# Recognition of a DUF2190 family protein by a minibinder

The target is a DUF2190 family protein.

Target sequence: MSVRPTFTSGDVFTAANANILATSIVALNAQAGTAYTAALTDVGKLVNFTSSSAVVFTIPASGTVAFAVGDQINVYQSGSGQVTITPAATVTIRSAGSKLKTNAQYAVATCIKIATDEWIALGNLSA

Starting binder sequence: SEEDEFLEKRIEQYLQELEEALSKFMSENPGDDSEEAQRIRQALQAMIRNRRELLEIVRERMA

The predicted pose of the binder on its target:
């Protein structure tokens, strides 16, 4: 169920709790393989690609995975393998200069759904 | 348009959440305690920069 941002009786905020929140955003989904398709559990979070080989990261069609408009997913290349942000059939990914590949190790890119089957990608990307 | 305003608010909400997460992480892990902490901080900062750029793009569509 949804969690309110307010604190209630019994809530404890400690150094461990703050670190868990930050870590859950950044390192939650480590992917060692060479192919991955965005899932609803990735929304607002980061997919951490650790592979030493080139990776295909696929943005699926709305009919396959029902992301809401405004949903954001972050791509992080922690391994040496370049990540390519790839549209599934019927999907359009808009990016300035048609840049859909991570541009270096530790690159961070952000993808946002702006309409049915239409996404923007930006960040540390190259053509 | 109404869709662009909704998108703008969603991006602003996520940006605020990221800024809060970074602030909390920095207060609990000051400075350069370890390479792992530095990479977490840098990733959060990159996500914040990217979302600010997205916000600019959406606002330009609304202009």
């Amino acid at each position: 169920m949804s969690v309110r941002p307010t604190f209630t009786s019994g809530d404890v905020f400690t150094a461990a709790n703050a670190n868990i929140l930050a870590t859950s955003i950044v390192a939650l989904n480590a992917q060692a393989g060479t192919a991955y398709t965005a899932a609803l559990t990735d929304v607002g979070k980061l997919v951490n690609f650790t592979s030493s080989s080139a990776v295909v990261f696929t943005i699926p069609a709305s009919g396959t995975v029902a992301f809401a408009v405004g949903d954001q997913i972050n791509v992080y290349q922690s391994g040496s393998g370049q990540v390519t942000i790839t549209p599934a059939a019927t999907v359009t990914i808009r990016s300035a200069g048609s840049k859909l590949k991570t541009n270096a190790q530790y690159a961070v890119a952000t993808c946002i759904k702006i309409a049915t089957d239409e996404w923007i990608a930006l960040g540390n990307l190259s053509a | 348009s109404e869709e662009d305003e909704f998108l703008e608010k969603r991006i602003e909400q996520y940006l605020q959440e990221l800024e809060e997460a970074l602030s909390k992480f920095m207060s609990e892990n000051p400075g350069d305690d370890s390479e792992e902490a530095q990479r977490i901080r840098q990733a959060l900062q990159a996500m914040i920069r990217n979302r600010r750029e997205l916000l600019e793009i959406v606002r330009e569509r609304m202009a």

All structures and effects on binding described here are computed predictions, not measurements.

## Nonpolar contacts along both helices

Predicted binding with L7->V and A43->I improves greatly. On the binder's first helix, the shorter V7 keeps target I114 but gives up target I112. On the second, A43 only grazes the target, whereas I43 rests against target V26 and Y76. Filling this nonpolar space plausibly helps, though neither substitution is tested alone. Both enter the running best.

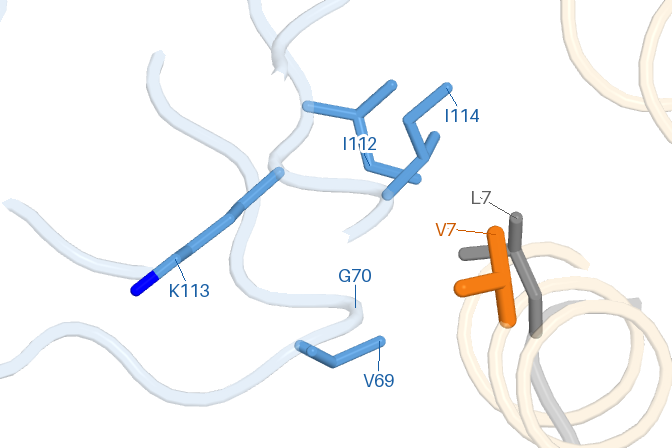
L7->V near target V69, I112 and I114, with the old side chain gray, the new one orange and target residues blue. Only one of the repeated predictions is pictured each time, with dashes for its possible hydrogen bonds; the text goes by what most predictions agree on, which may be fewer bonds.

With Y14->L and L18->F, the predicted verdict is much weaker binding. Binder Y14 lies against target G44 and Q72, while L18 has no consistent partner. The variant cannot be placed reliably, so contacts cannot show whether the lost ring or the added bulk matters. Neither substitution is kept.

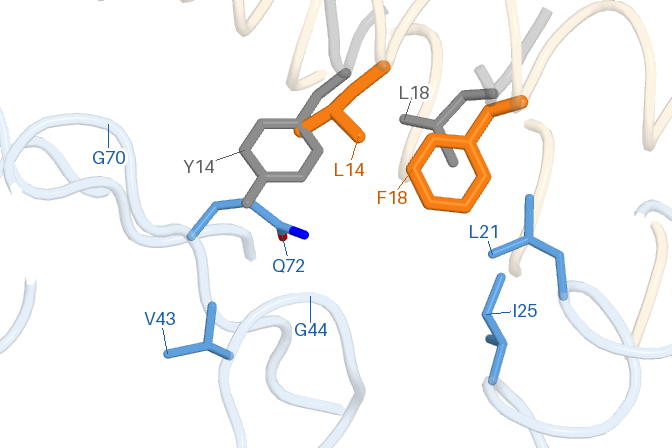
Y14->L and L18->F near target L21, I25, G44 and Q72.

Introduced into the running best, M47->E and E53->M produce a large loss in predicted binding. Binder M47 normally touches target I25 and N74, and E53 touches target L122. No dependable arrangement emerges for the variant, which is dropped. One possible cause is the cost of burying a charge at position 47.

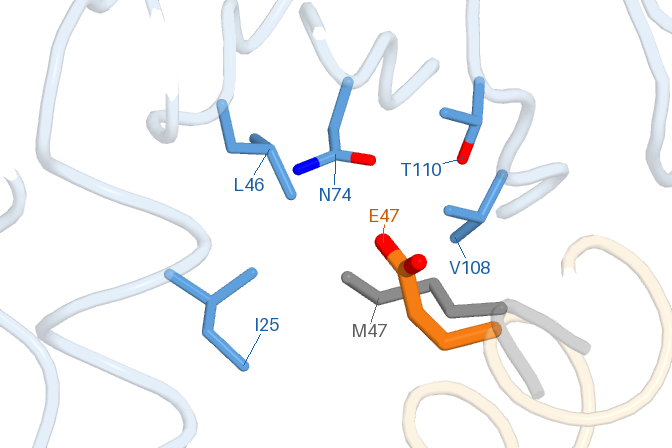
M47->E near target I25, L46, N74 and V108.

The variant with Y14->F and A21->G is predicted to bind far more weakly than the running best and is set aside. F14 keeps target G44 but loses Q72, while binder F25 and M47 lose target A22 and I25, respectively. Position 21 makes no lasting contact in either form, so glycine may act indirectly by loosening the helix.

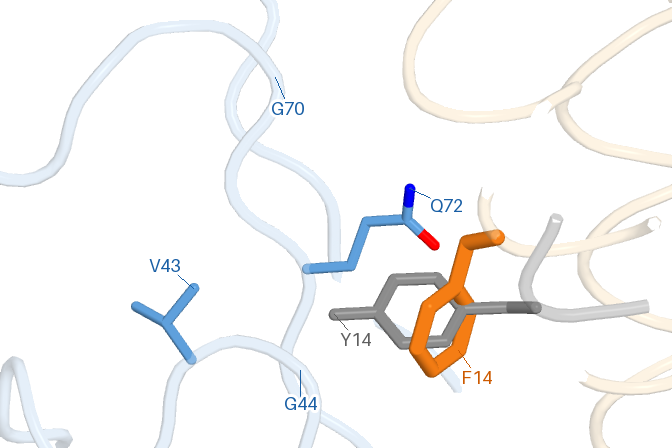
Y14->F near target G44, G70 and Q72.

Modelled binding with Y14->F and R51->Q improves, and both are carried forward. F14 now meets target I25 as well as G44 and Q72. Binder R51 hydrogen-bonds to target Q72, N74 and T110; the neutral Q51 keeps only the Q72 bond but may be cheaper to bury. Since Y14->F appears in both variants, the preceding loss may stem from A21->G, although Q51 could also be compensating for F14.

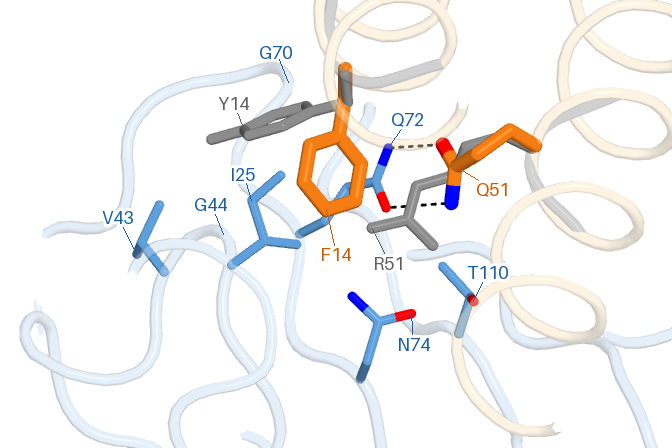
Y14->F and R51->Q near target I25, G44, Q72, N74 and T110.

## The second helix and the target's strands

For I43->V and L54->Y, the computed verdict is much weaker binding, and both are discarded. V43 retains target Y76 but no longer reaches V26. Y54 touches the same target residues as leucine: I112, I120 and L122. The binder shifts, however, and its F6, V7 and I11 lose their packing. The larger ring may displace the helices, or valine may anchor them less well.

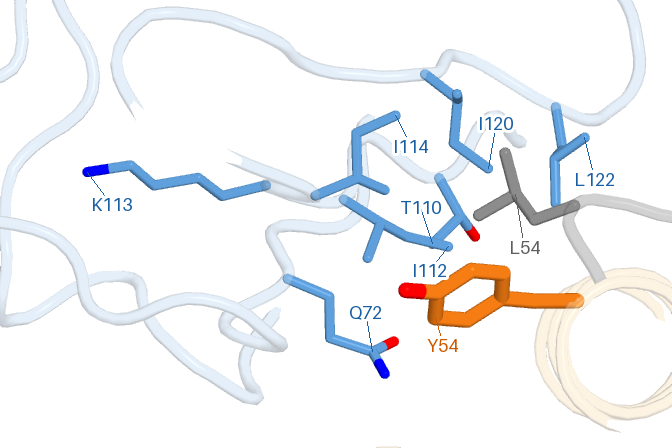
L54->Y near target I112, I120 and L122.

Placed in the running best, A46->M and N50->R cause a large predicted loss and are not retained. M46 touches target V108, as alanine does. R50 stays against target T110 and L122 and adds G123, but lacks asparagine's hydrogen bonds to T110 and the V108 backbone. Arginine is probably too long to reproduce that geometry.

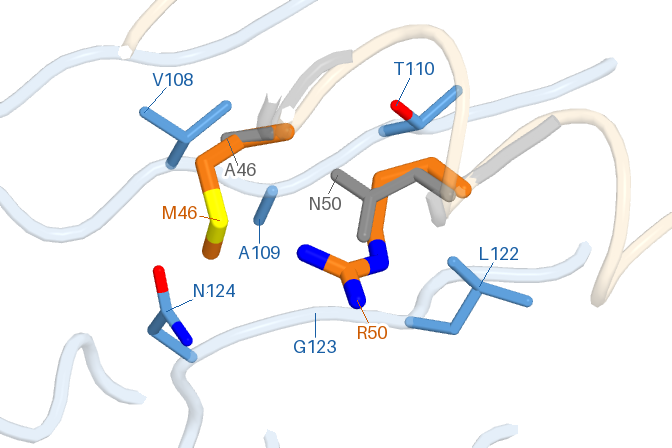
N50->R and A46->M near target V108, T110, L122 and G123.

A binder carrying E20->G and Q51->P is expected to bind far more weakly than the running best, which stands. Binder E20 merely brushes target L21, while Q51 hydrogen-bonds to target Q72. The variant has no trustworthy placement. Glycine and proline both disfavor helices, so damage to the binder's fold is a reasonable inference.

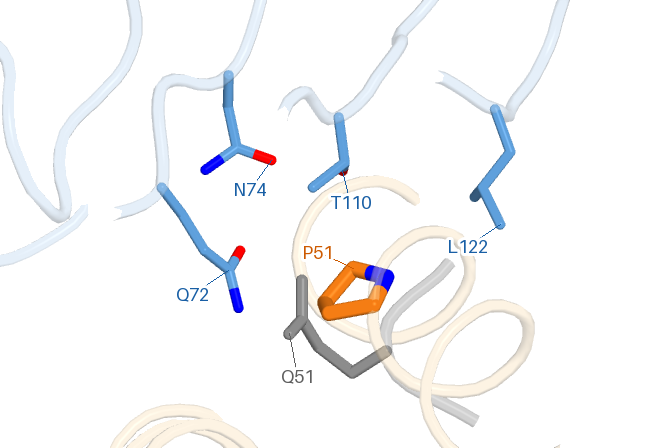
Q51->P, overlaid on the earlier design's pose, near target Q72, N74 and T110.

Predicted binding with D32->E and I43->F worsens, so neither is kept. Binder loop position 32 has no regular partner either way. F43 keeps target Y76 and trades V26 for F13, L46 and V108. The binder moves, and its F6 and V7 leave target V69 and I114. Alongside the valine variant, this suggests that isoleucine is about the size this site accommodates.

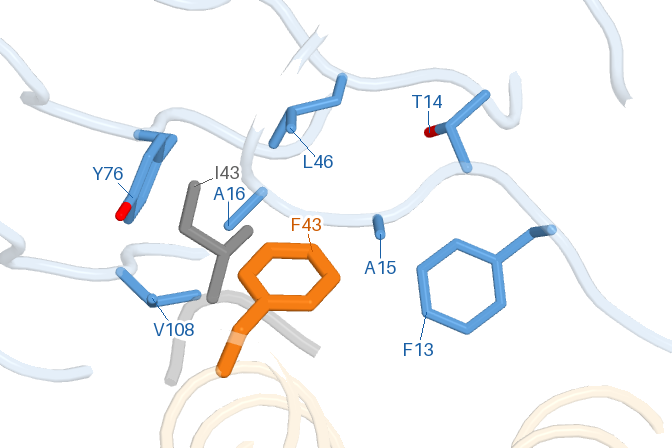
I43->F near target F13, L46, Y76 and V108.

## The first helix and the target's loops

With R10->K and I40->T, the verdict is roughly steady predicted binding, and the running best stays. Binder R10 forms a salt bridge with target D71 and a hydrogen bond to the V69 backbone; K10 only skims target G70. T40 loses isoleucine's contact with target F13. The contacts do not explain why these losses cost so little.

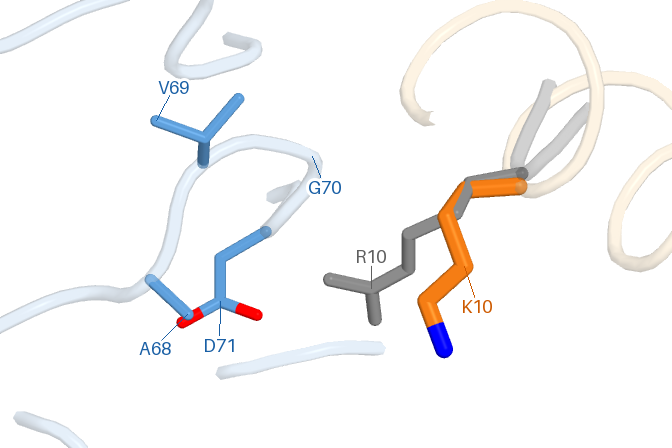
R10->K near target V69, G70 and D71.

Introduced together, E17->D and E28->F produce essentially no change in modelled binding and are not adopted. D17 loses a faint contact with target I25. Binder E28 hardly reaches target A18, whereas F28 settles against target L21. That added packing may be offset elsewhere, as binder R39 stops packing against target Y76.

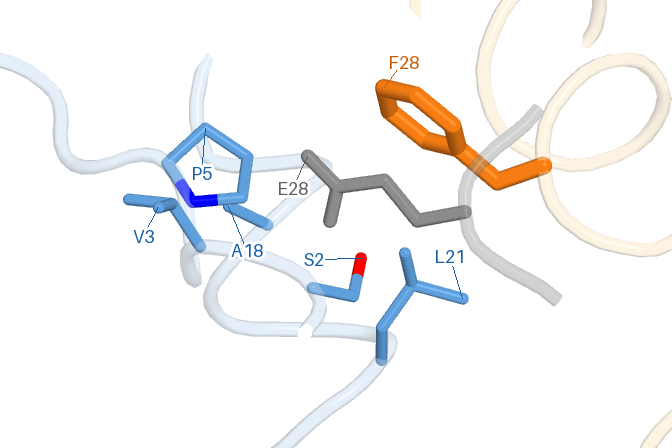
E28->F near target P5, A18 and L21.

The variant with E3->A and F25->L is predicted to bind about as strongly as the running best and does not replace it. Binder position 3 is marginal in either form. Position 25 exchanges target N19 for L21 as the binder shifts, and its A21 and L44 lose target L21 and V26. This region seems to accept alternative packing.

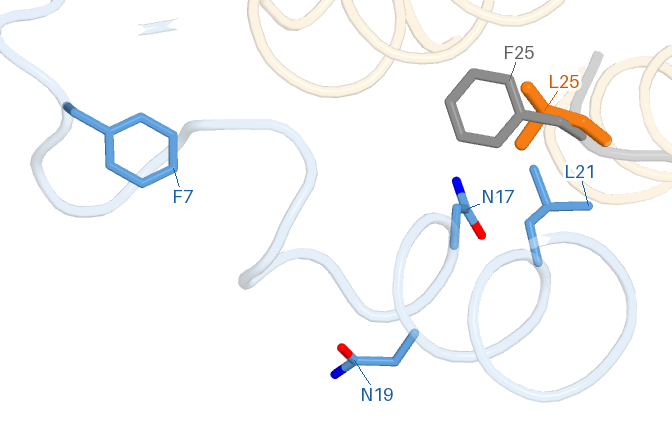
F25->L near target N19 and L21.

Computed binding with E28->Y and P30->Y holds about level, leaving the running best unchanged. In place of glutamate's glancing contact, Y28 lies across target F13, T14, A15 and A18 and hydrogen-bonds to the F13 backbone. Binder position 30 remains without a steady partner. The new contacts may only repay the cost of displacing water and restraining a loop.

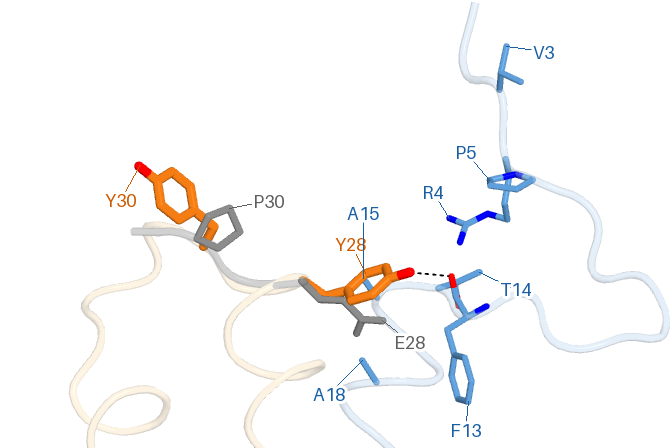
E28->Y and P30->Y near target F13, T14, A15 and A18.

## Polar and nonpolar partners across the strands

For I11->Q and M47->Q, the predicted verdict is weaker binding, and both are dropped. Q11 preserves the contact with target I112 and adds hydrogen bonds to Q72 and the G70 backbone. Q47, like methionine, touches target N74. Binder F6 and V7 lose target V69 and I114, however, and the new bonds apparently do not make up for reduced nonpolar character.

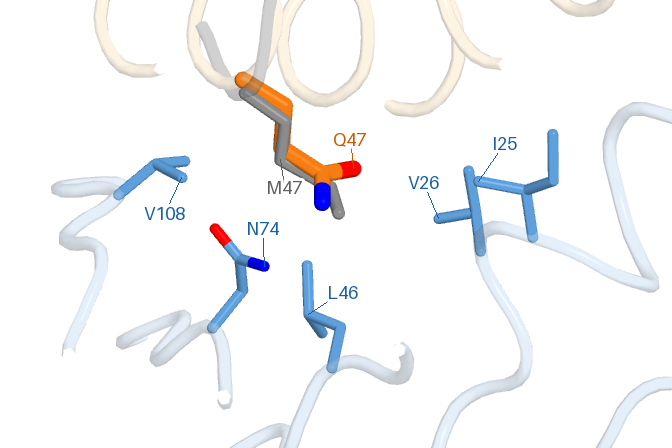
M47->Q near target I25, V26 and N74.

Added to the running best, R39->M and N50->L bring a large loss in predicted binding and are rejected. Binder R39 hydrogen-bonds to target Y76 and lies against Y76 and Y106; M39 scarcely reaches the target. L50 packs broadly but cannot hydrogen-bond to target T110 or the V108 backbone. Both replacements tried at position 50 lose these bonds, which suggests they matter, though neither is tested alone.

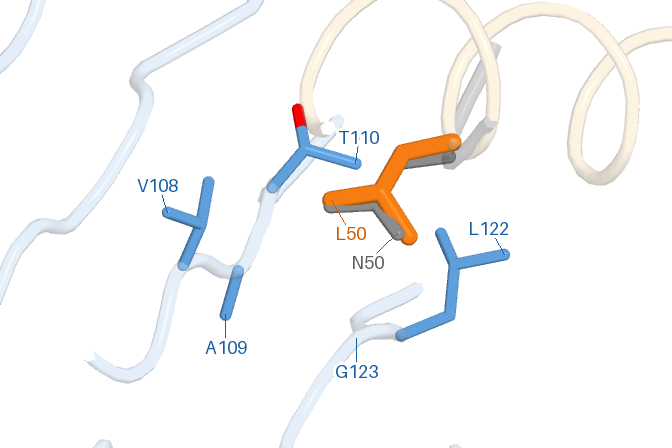
N50->L near target V108, A109, T110 and L122.

A binder with V7->Y and F25->Y is expected to bind far more weakly than the running best and is not kept. Y7 adds target V69 to its I114 contact, and Y25 moves from target N19 to A22. Binder I40 and M47 gain contacts, but L44 and L54 lose target V26 and I120. Extra bulk may disturb the seating of the second helix, though the contacts give no clear explanation.

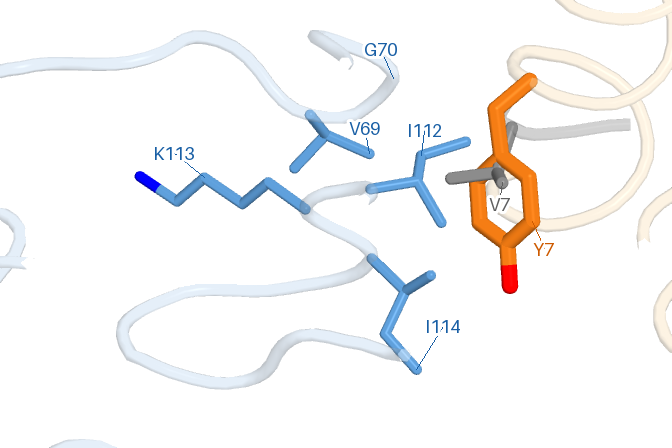
V7->Y near target V69, I112 and I114.

## The interface as a whole

The best design overall carries L7->V, Y14->F, A43->I and R51->Q. It is predicted to bind far better than the starting binder, with a confidently modelled interface.

Final binder sequence: SEEDEFVEKRIEQFLQELEEALSKFMSENPGDDSEEAQRIRQILQAMIRNQRELLEIVRERMA

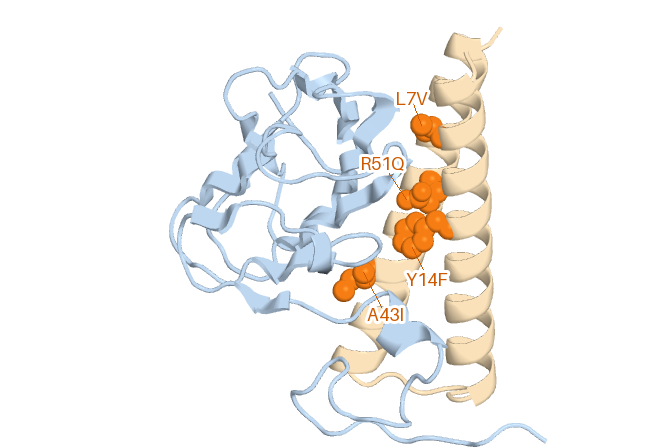
The final complex, with the target pale blue, the binder pale orange and side chains that differ from the start as orange spheres.

The predictions favor nonpolar side chains of moderate size on both binder helices: V7 against target I114, I11 against I112, I43 against V26 and Y76, and L54 against I112, I120 and L122. They also favor an aromatic ring at binder position 14, over target I25, G44 and Q72, and methionine at 47, beside target N74.

Among the binder's polar residues, the predictions favor N50 bonded to target T110 and the V108 backbone, R39 bonded to target Y76, and Q51 bonded to target Q72. Binder positions 3, 10, 17, 28, 30 and 40 appear tolerant of the replacements tried.

Because substitutions come in pairs, each preference remains an inference. On that footing, the predictions favor avoiding glycine or proline within the helices, aromatic bulk at 7, 43 and 54, polar replacements at 11 and 47, and any loss of the hydrogen bonds at 39 and 50.